The target is the Drosophila melanogaster protein Diedel: ECCTSRELVEFKMDRGDCEAVRAIENYPNGCEVTICADGVAQLGAYCGQGSCNIFGCNCDGGCLSGDWSQEFVRRNQQYGIQIIKVTRLPF

The starting design is an antibody Fv, numbered sequentially along each chain: VH: QVQLVQSGAEVKKPGASVKVSCKASGYKFTFYSIHWVRQAPGQGLEWMGRIFPDNGLIKYAPRLQDRVTMTRDTSTSTVYMELSSLRSEDTAVYYCARGNKKYPADYWGQGTTVTVSS VL: DVVMTQSPLSLPVTLGQPASISCKSSQSLLYRKRNTQSHWFQQRPGQSPRRLIYKVSNRASGVPDRFSGSGSGTDFTLKISRVEAEDVGVYYCMQRFQGILTFGQGTRLEIK

A model of the two together, with the target as the first chain:
Amino acid sequence: ECCTSRELVEFKMDRGDCEAVRAIENYPNGCEVTICADGVAQLGAYCGQGSCNIFGCNCDGGCLSGDWSQEFVRRNQQYGIQIIKVTRLPF
Amino acid sequence: QVQLVQSGAEVKKPGASVKVSCKASGYKFTFYSIHWVRQAPGQGLEWMGRIFPDNGLIKYAPRLQDRVTMTRDTSTSTVYMELSSLRSEDTAVYYCARGNKKYPADYWGQGTTVTVSS
Amino acid sequence: DVVMTQSPLSLPVTLGQPASISCKSSQSLLYRKRNTQSHWFQQRPGQSPRRLIYKVSNRASGVPDRFSGSGSGTDFTLKISRVEAEDVGVYYCMQRFQGILTFGQGTRLEIK
Repeated sequence: ECCTSRELVEFKMDRGDCEAVRAIENYPNGCEVTICADGVAQLGAYCGQGSCNIFGCNCDGGCLSGDWSQEFVRRNQQYGIQIIKVTRLPF
Repeated sequence: QVQLVQSGAEVKKPGASVKVSCKASGYKFTFYSIHWVRQAPGQGLEWMGRIFPDNGLIKYAPRLQDRVTMTRDTSTSTVYMELSSLRSEDTAVYYCARGNKKYPADYWGQGTTVTVSS
Repeated sequence: DVVMTQSPLSLPVTLGQPASISCKSSQSLLYRKRNTQSHWFQQRPGQSPRRLIYKVSNRASGVPDRFSGSGSGTDFTLKISRVEAEDVGVYYCMQRFQGILTFGQGTRLEIK
């Protein structure tokens, strides 16, 4: 199993700052962040639960799982997230 | 009312470290970044970095990144800035300021004078 | 990296006369989205900076209407229509980009 998929989420926030969810600013539309399926900002090269090989496969524990941008919104309700665009990567 | 109250003045020798606190009140502490900005005598404002208190995400000015550490304590609504390996050039007033994308640097602390002398 | 350049750096003004301070920002060629928001701060002698103008032209609460801001692109201006003695101090423009604050060098306003 390979854990190379990710989502680029473009969004606005009612409260807080893009950094609150580890996003960067996307002028004029607010914020953008790359997430794994668990709705959390991607911190490593791949969306594995543990270490992967150099191709992003055979990840320890499998891939991070969840409902992607919907999970991102649920996890961050305090900030008032409004999705503008979601792009699954790689295409 | 929004208020940022900083710790008192410090006198330090070269090579020492200083830690300045900034206690926030009157707003939702976790919704705004806290920036640190310093001003050497007779000079302009120099941005040192910022911390977002909710998740501890930090960005430092490149010139200072090797010597500055910012931390926070959300239970006391307080942010700390520590500057190590002090030099005479670090003599300045150090300010904290809150802000976000919509309202950057809208409220400032009273300033903390740090004097570095032999 | 953004650089904010103010002019003049020293501004002696006669009481009751207008004053104008210019601020120009640099822009990275690697970033296609422009940042057109400049902010202005006043620092009276011995005090912390205070916000005067945010988002180019909006006056902060408690700021007299003799202060106004304008500009677009990379060029921004702070104007004081009639300088008063209490306006003595240093004025800074500032731009926020990706969470980084960049200040101009400051303009020292003095009554001559």

Every structure and binding outcome here comes from prediction, and none has been measured.

The first candidate makes the change H:K101→N in CDR-H3 (H: and L: mark the heavy and light chains, and target residues have no prefix). It scores about level with the starting design, which is kept. The lysine lies against E25 and hydrogen bonds to D17 and the G30 backbone. Asparagine loses those bonds but nestles among D17, C18, E25 and N29, apparently an even trade.

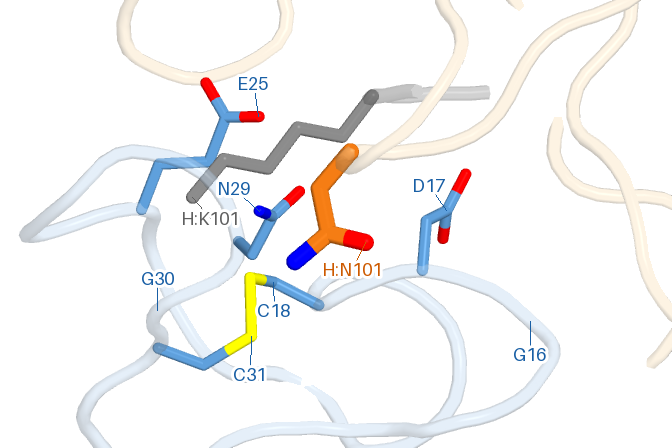
H:K101→N near D17, C18, E25 and N29, with the old side chain in gray, the new one in orange and target residues in blue. These views use one predicted model apiece and draw its polar contacts as dashes; the text goes by what most predictions agree on, which may be fewer bonds.

H:F31→Q, in CDR-H1, is expected to hurt. The phenylalanine rests against R15 and Y79, and with glutamine the antibody cannot be placed reliably. This suggests that the site prefers a nonpolar group to a flexible amide.

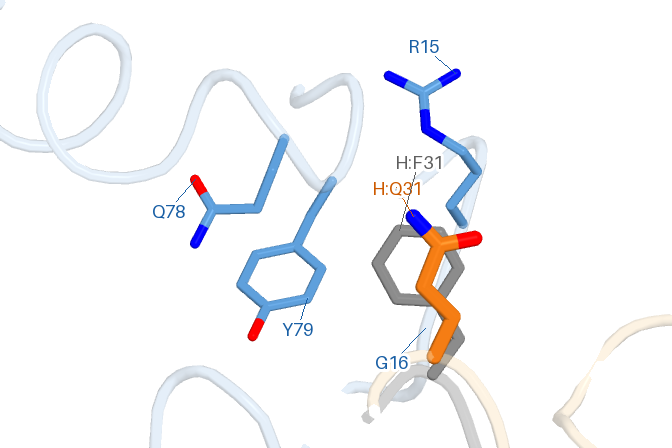
H:F31→Q beside R15, G16, Q78 and Y79.

Combining H:K28→D in CDR-H1 with L:Y31→L and L:K33→N in CDR-L1 scores slightly above the starting design. The first two positions have no stable target contact before or after, while L:N33 keeps the lysine's contact with Y27 and loses N26. These contacts do not explain the gain, and no single change can take the credit. All three are carried forward in the best design so far.

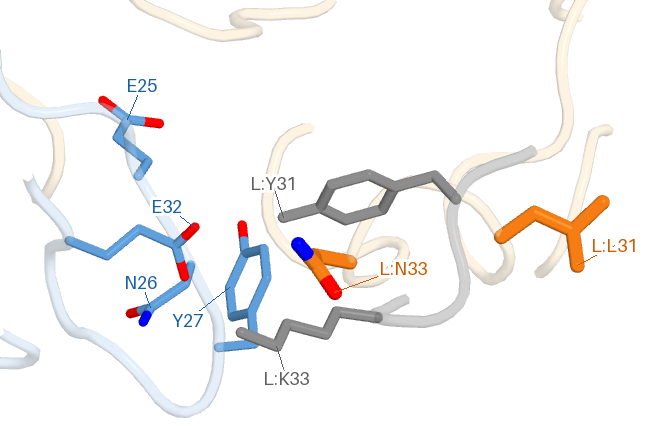
L:K33→N and L:Y31→L near E25, N26, Y27 and E32.

H:N55→R, in CDR-H2, is predicted to be helpful and is adopted. The asparagine hydrogen bonds only to the A20 backbone. Arginine keeps that bond, adds others to N76 and Y79, and lies against the tyrosine. Its length probably matters, since it brings hydrogen bond donors within reach of a target helix.

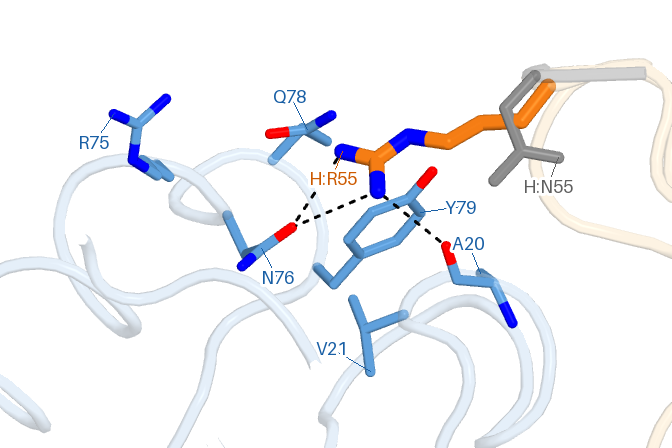
H:N55→R with A20, R75, N76 and Y79.

A candidate with H:N100→D, H:K101→R and L:N35→Q scores below the best design so far. H:R101 retains the bonds to D17 and G30 but loses the lysine's contacts with N26 and N29. L:Q35 meets P28, where the asparagine only grazed Y27. H:D100, although as peripheral as the residue it replaces, puts a negative charge near D17. Repulsion or the lost contacts could be responsible, but the effects cannot be separated.

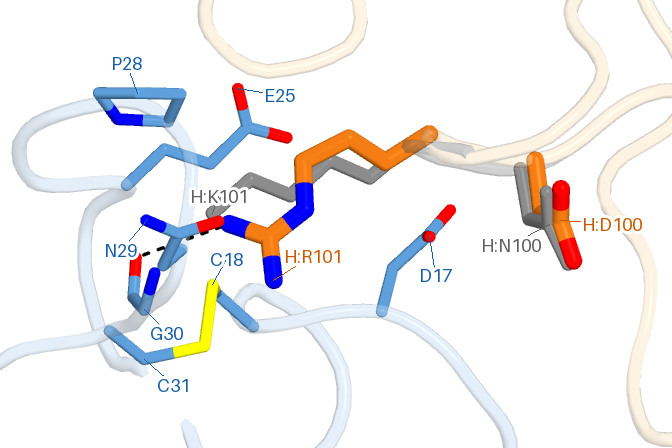
H:K101→R and H:N100→D near D17, E25, N29 and G30.

H:K101→N returns, now on the updated design, and is predicted to be harmful. Asparagine keeps the backbone bond to D17 and hydrogen bonds to E25, but gives up the lysine's contacts with N26, N29 and G30. Elsewhere, H:R55 lets go of A20. The same change was neutral earlier, so its effect seems to depend on the surrounding design.

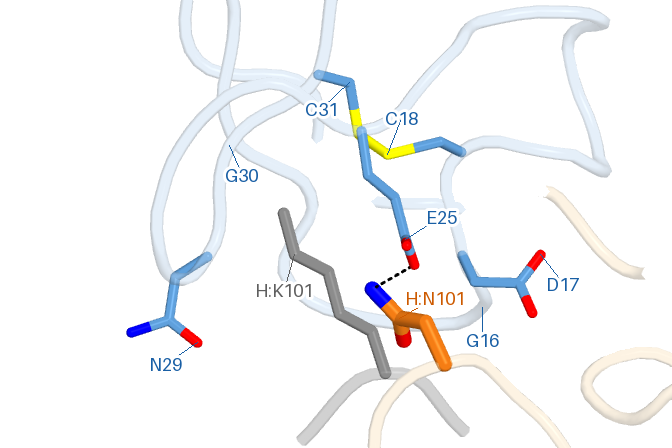
H:K101→N with D17, E25, N29 and G30.

Together, H:D54→I, H:L57→I and L:R96→Y score far below the best design so far, with no dependable model of the complex. Beforehand, H:D54 hydrogen bonds to Y79, H:L57 touches A20, and L:R96 in CDR-L3 forms salt bridges with D17 and E25. An isoleucine side chain cannot hydrogen bond and tyrosine has no positive charge, so lost polar pairing is a plausible cause.

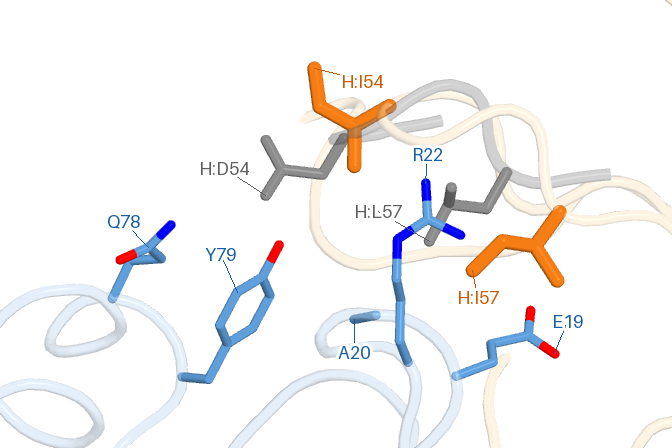
H:L57→I and H:D54→I near A20, R22, Q78 and Y79.

H:K101→T is expected to hurt. Threonine hydrogen bonds to D17, E25 and the C18 backbone, but no longer reaches the backbones of N26 and G30, and H:R55 loses its bond to N76. The new local bonds apparently fail to offset the losses.

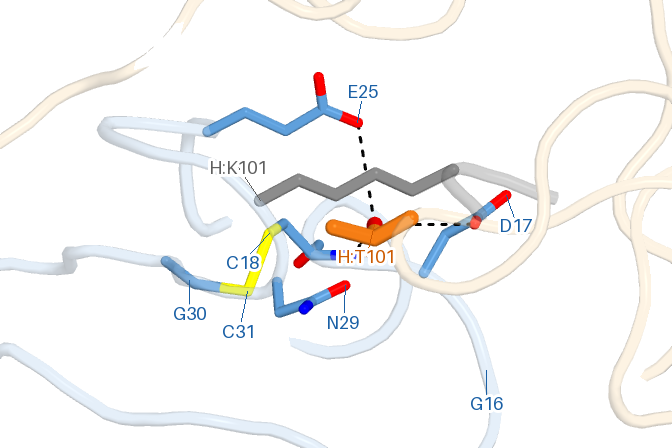
H:K101→T among D17, C18, E25 and N29.

The CDR-H3 changes H:N100→D, H:K101→S and H:Y103→H are jointly predicted to be harmless, but offer no gain and are not kept. Serine retains only the backbone bond to D17, while the other two positions make little or no contact in either form. New interactions in CDR-H1 may compensate: H:D28 pairs with R15, H:F31 makes a backbone bond with G16, and H:S33 bonds to D17.

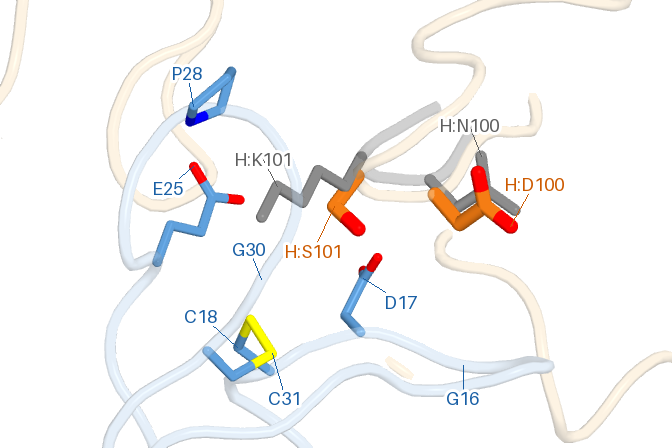
H:K101→S and H:N100→D beside G16, D17 and E25.

L:L30→A, L:N35→I and L:Q98→F in combination are expected to hurt badly, and the binding arrangement becomes uncertain. Of the original residues, only L:Q98 is well engaged, lying against I24 and E25 and bonding to the E25 backbone. Replacing its amide with a bulky ring is a likely cause, though that change is not tested alone.

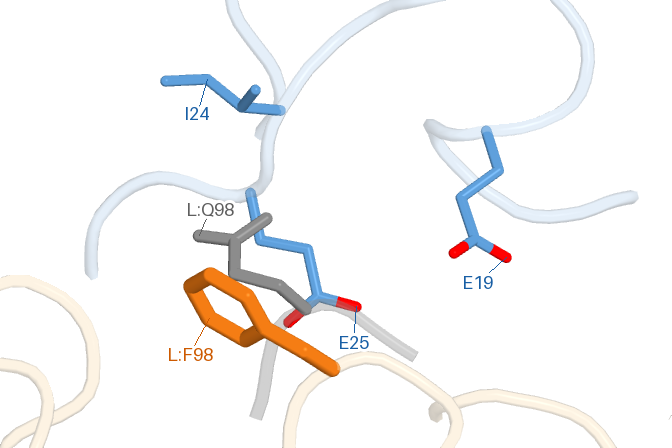
L:Q98→F near E19, I24 and E25.

With H:K101→H, the candidate scores about the same as the best design so far, so lysine stays. The ring touches M13, D17, C18, E25, N29 and C31, and a bond to the C18 backbone replaces those to N26 and G30. Broader contact need not mean better predicted binding.

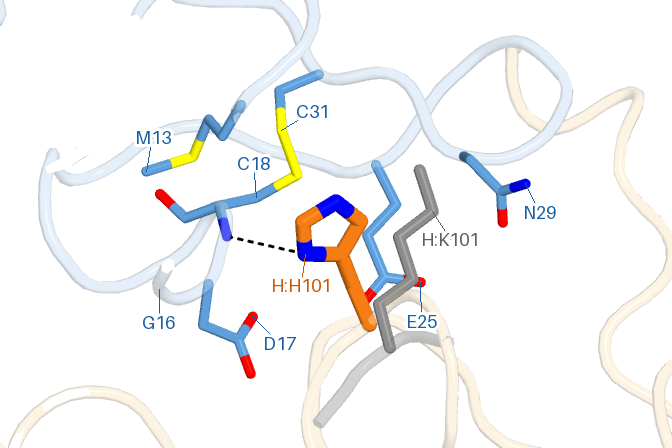
H:K101→H among M13, D17, C18, E25, N29 and C31.

H:F31→V is predicted to be harmless, and the best design so far stands. Valine loses G16 but still meets R15, Q78 and Y79. Given the glutamine result, nonpolar character seems to matter more here than an aromatic ring.

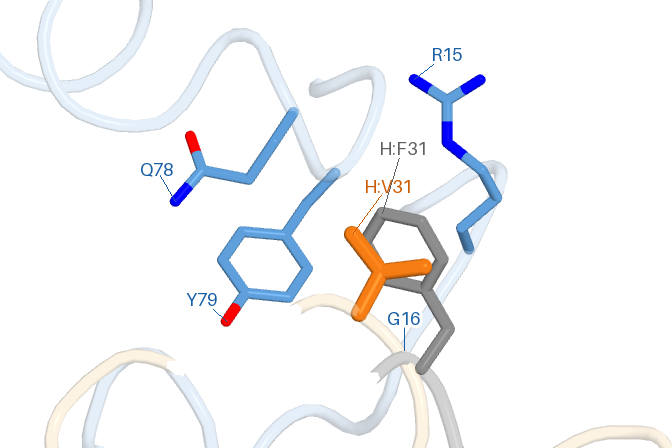
H:F31→V beside R15, G16, Q78 and Y79.

A candidate joining H:F31→V, H:K101→N and L:R96→K scores slightly above the best design so far and replaces it. H:V31 again covers R15, Q78 and Y79. H:N101 leaves the lysine's partners around E25 and N29 to lie against D17 and bond to the backbones of G16 and C18. L:K96 forms salt bridges with D17 and E19, where arginine paired with D17 and E25. Elsewhere, H:D28 gains a salt bridge to R15 and H:R50 loses its bridge to E19. Neither heavy chain change helped alone, so the small gain could come from L:K96 or from the combination.

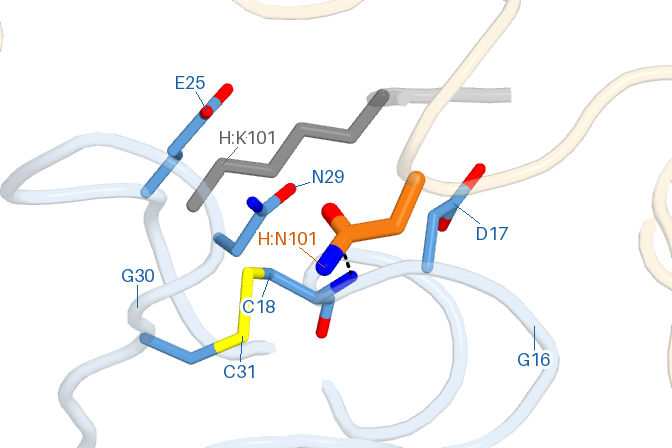
H:K101→N near G16, D17, C18 and E25.

The set H:V31→G, H:F52→Y and H:R55→N is predicted to be very harmful and yields no trustworthy placement. Glycine removes the side chain that meets R15, Q78 and Y79, tyrosine adds a hydroxyl to the ring beside D17, E19 and A20, and asparagine replaces the arginine that bonds to R75 and N76. That reversal of an earlier gain probably contributes, but all three may.

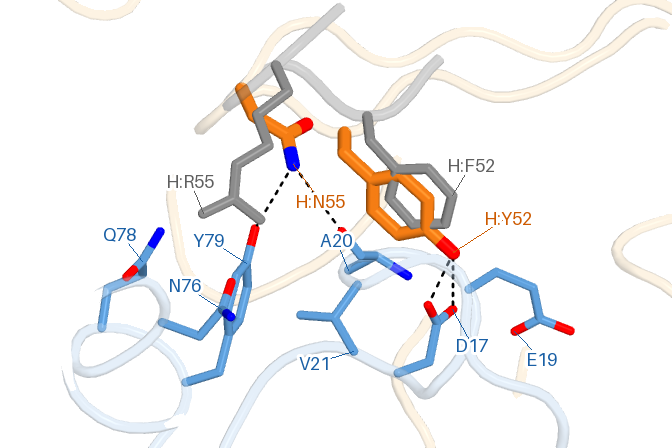
H:F52→Y and H:R55→N with D17, E19, A20 and N76.

When H:D28→F, H:F52→R and L:Q37→K are made together, the candidate scores far below the best design so far. The old residues supply a salt bridge to R15, packing against D17, E19 and A20, and a hydrogen bond to E25, respectively. The new model is too uncertain to show what replaces them. Adding positive charge near acidic residues evidently does not guarantee a predicted gain.

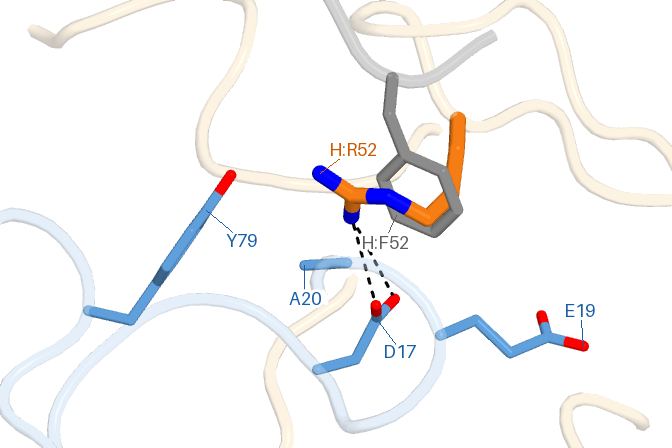
H:F52→R near D17, E19, A20 and Y79.

H:R55→Y with H:L57→Q and L:T36→N is expected to hurt greatly. Before the changes, H:R55 bonds to N76 and the R75 backbone, H:L57 lies against A20 and R22, and L:T36 has no lasting contact. The new contacts cannot be modelled with confidence, but disturbing the two CDR-H2 residues is the likelier explanation.

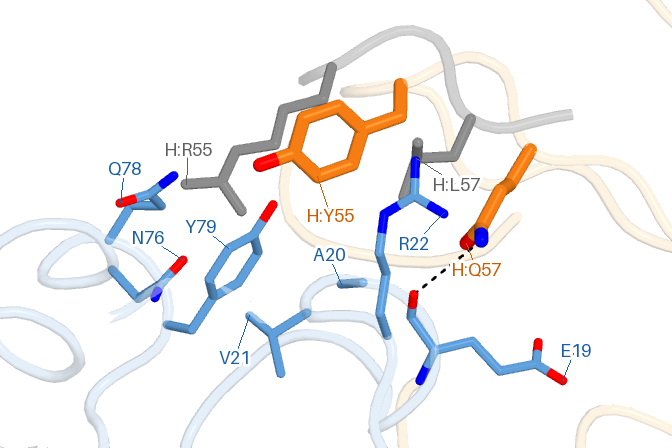
H:R55→Y and H:L57→Q near A20, R22, N76 and Y79.

H:F52→N, in CDR-H2, scores above the best design so far and is adopted. The phenylalanine sits against D17, E19 and A20, whereas asparagine keeps the A20 contact and hydrogen bonds to D17. H:S33 also bonds to D17, while L:K96 gives up its salt bridge there. A small amide probably suits this acidic patch because it can satisfy a carboxylate that a nonpolar ring merely covers.

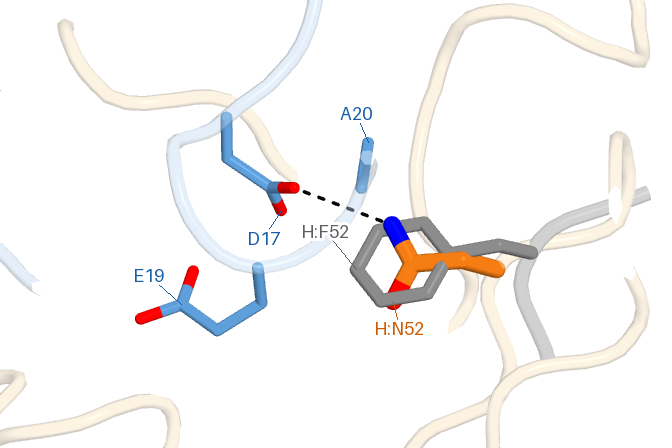
H:F52→N beside D17, E19 and A20.

That candidate is the best overall, scoring far above the starting design with a confidently predicted interface. It carries H:K28→D, H:F31→V, H:F52→N, H:N55→R, H:K101→N, L:Y31→L, L:K33→N and L:R96→K.

Its sequence is: VH: QVQLVQSGAEVKKPGASVKVSCKASGYDFTVYSIHWVRQAPGQGLEWMGRINPDRGLIKYAPRLQDRVTMTRDTSTSTVYMELSSLRSEDTAVYYCARGNNKYPADYWGQGTTVTVSS VL: DVVMTQSPLSLPVTLGQPASISCKSSQSLLLRNRNTQSHWFQQRPGQSPRRLIYKVSNRASGVPDRFSGSGSGTDFTLKISRVEAEDVGVYYCMQKFQGILTFGQGTRLEIK

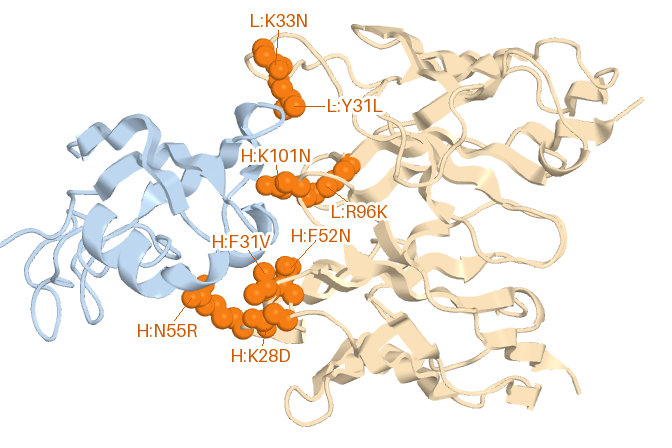
The final complex, with Diedel in pale blue, the antibody in pale orange and the side chains that differ from the start as orange spheres.

Against Diedel, the predictions favor well-placed polar partners for the acidic residues D17, E19 and E25. Small hydrogen bonding side chains at H:52 and H:33 serve D17, with asparagine at H:52 supported by a change made alone. A positive side chain at L:96 pairs with E19 and E25. H:101 is more dependent on context, and its final asparagine fits along G16 to C18.

On the helix spanning R75 to Y79, the predictions favor a long hydrogen bond donor at H:55, where arginine helps on its own, and a nonpolar residue at H:31, where valine or phenylalanine will do. The final model also has H:D54 bonding to Q78 and Y79, H:L57 against A20 and R22, and H:D28 paired with R15, although none of these is tested alone.

The predictions disfavor glutamine at H:31 and threonine at H:101. The largest predicted losses come from combinations that remove H:R55, replace H:D54 along with the charge at L:96, put phenylalanine at L:98, or add positive charges at H:52 and L:37 while removing H:D28. These are best avoided as combinations, since the share of each change is unknown.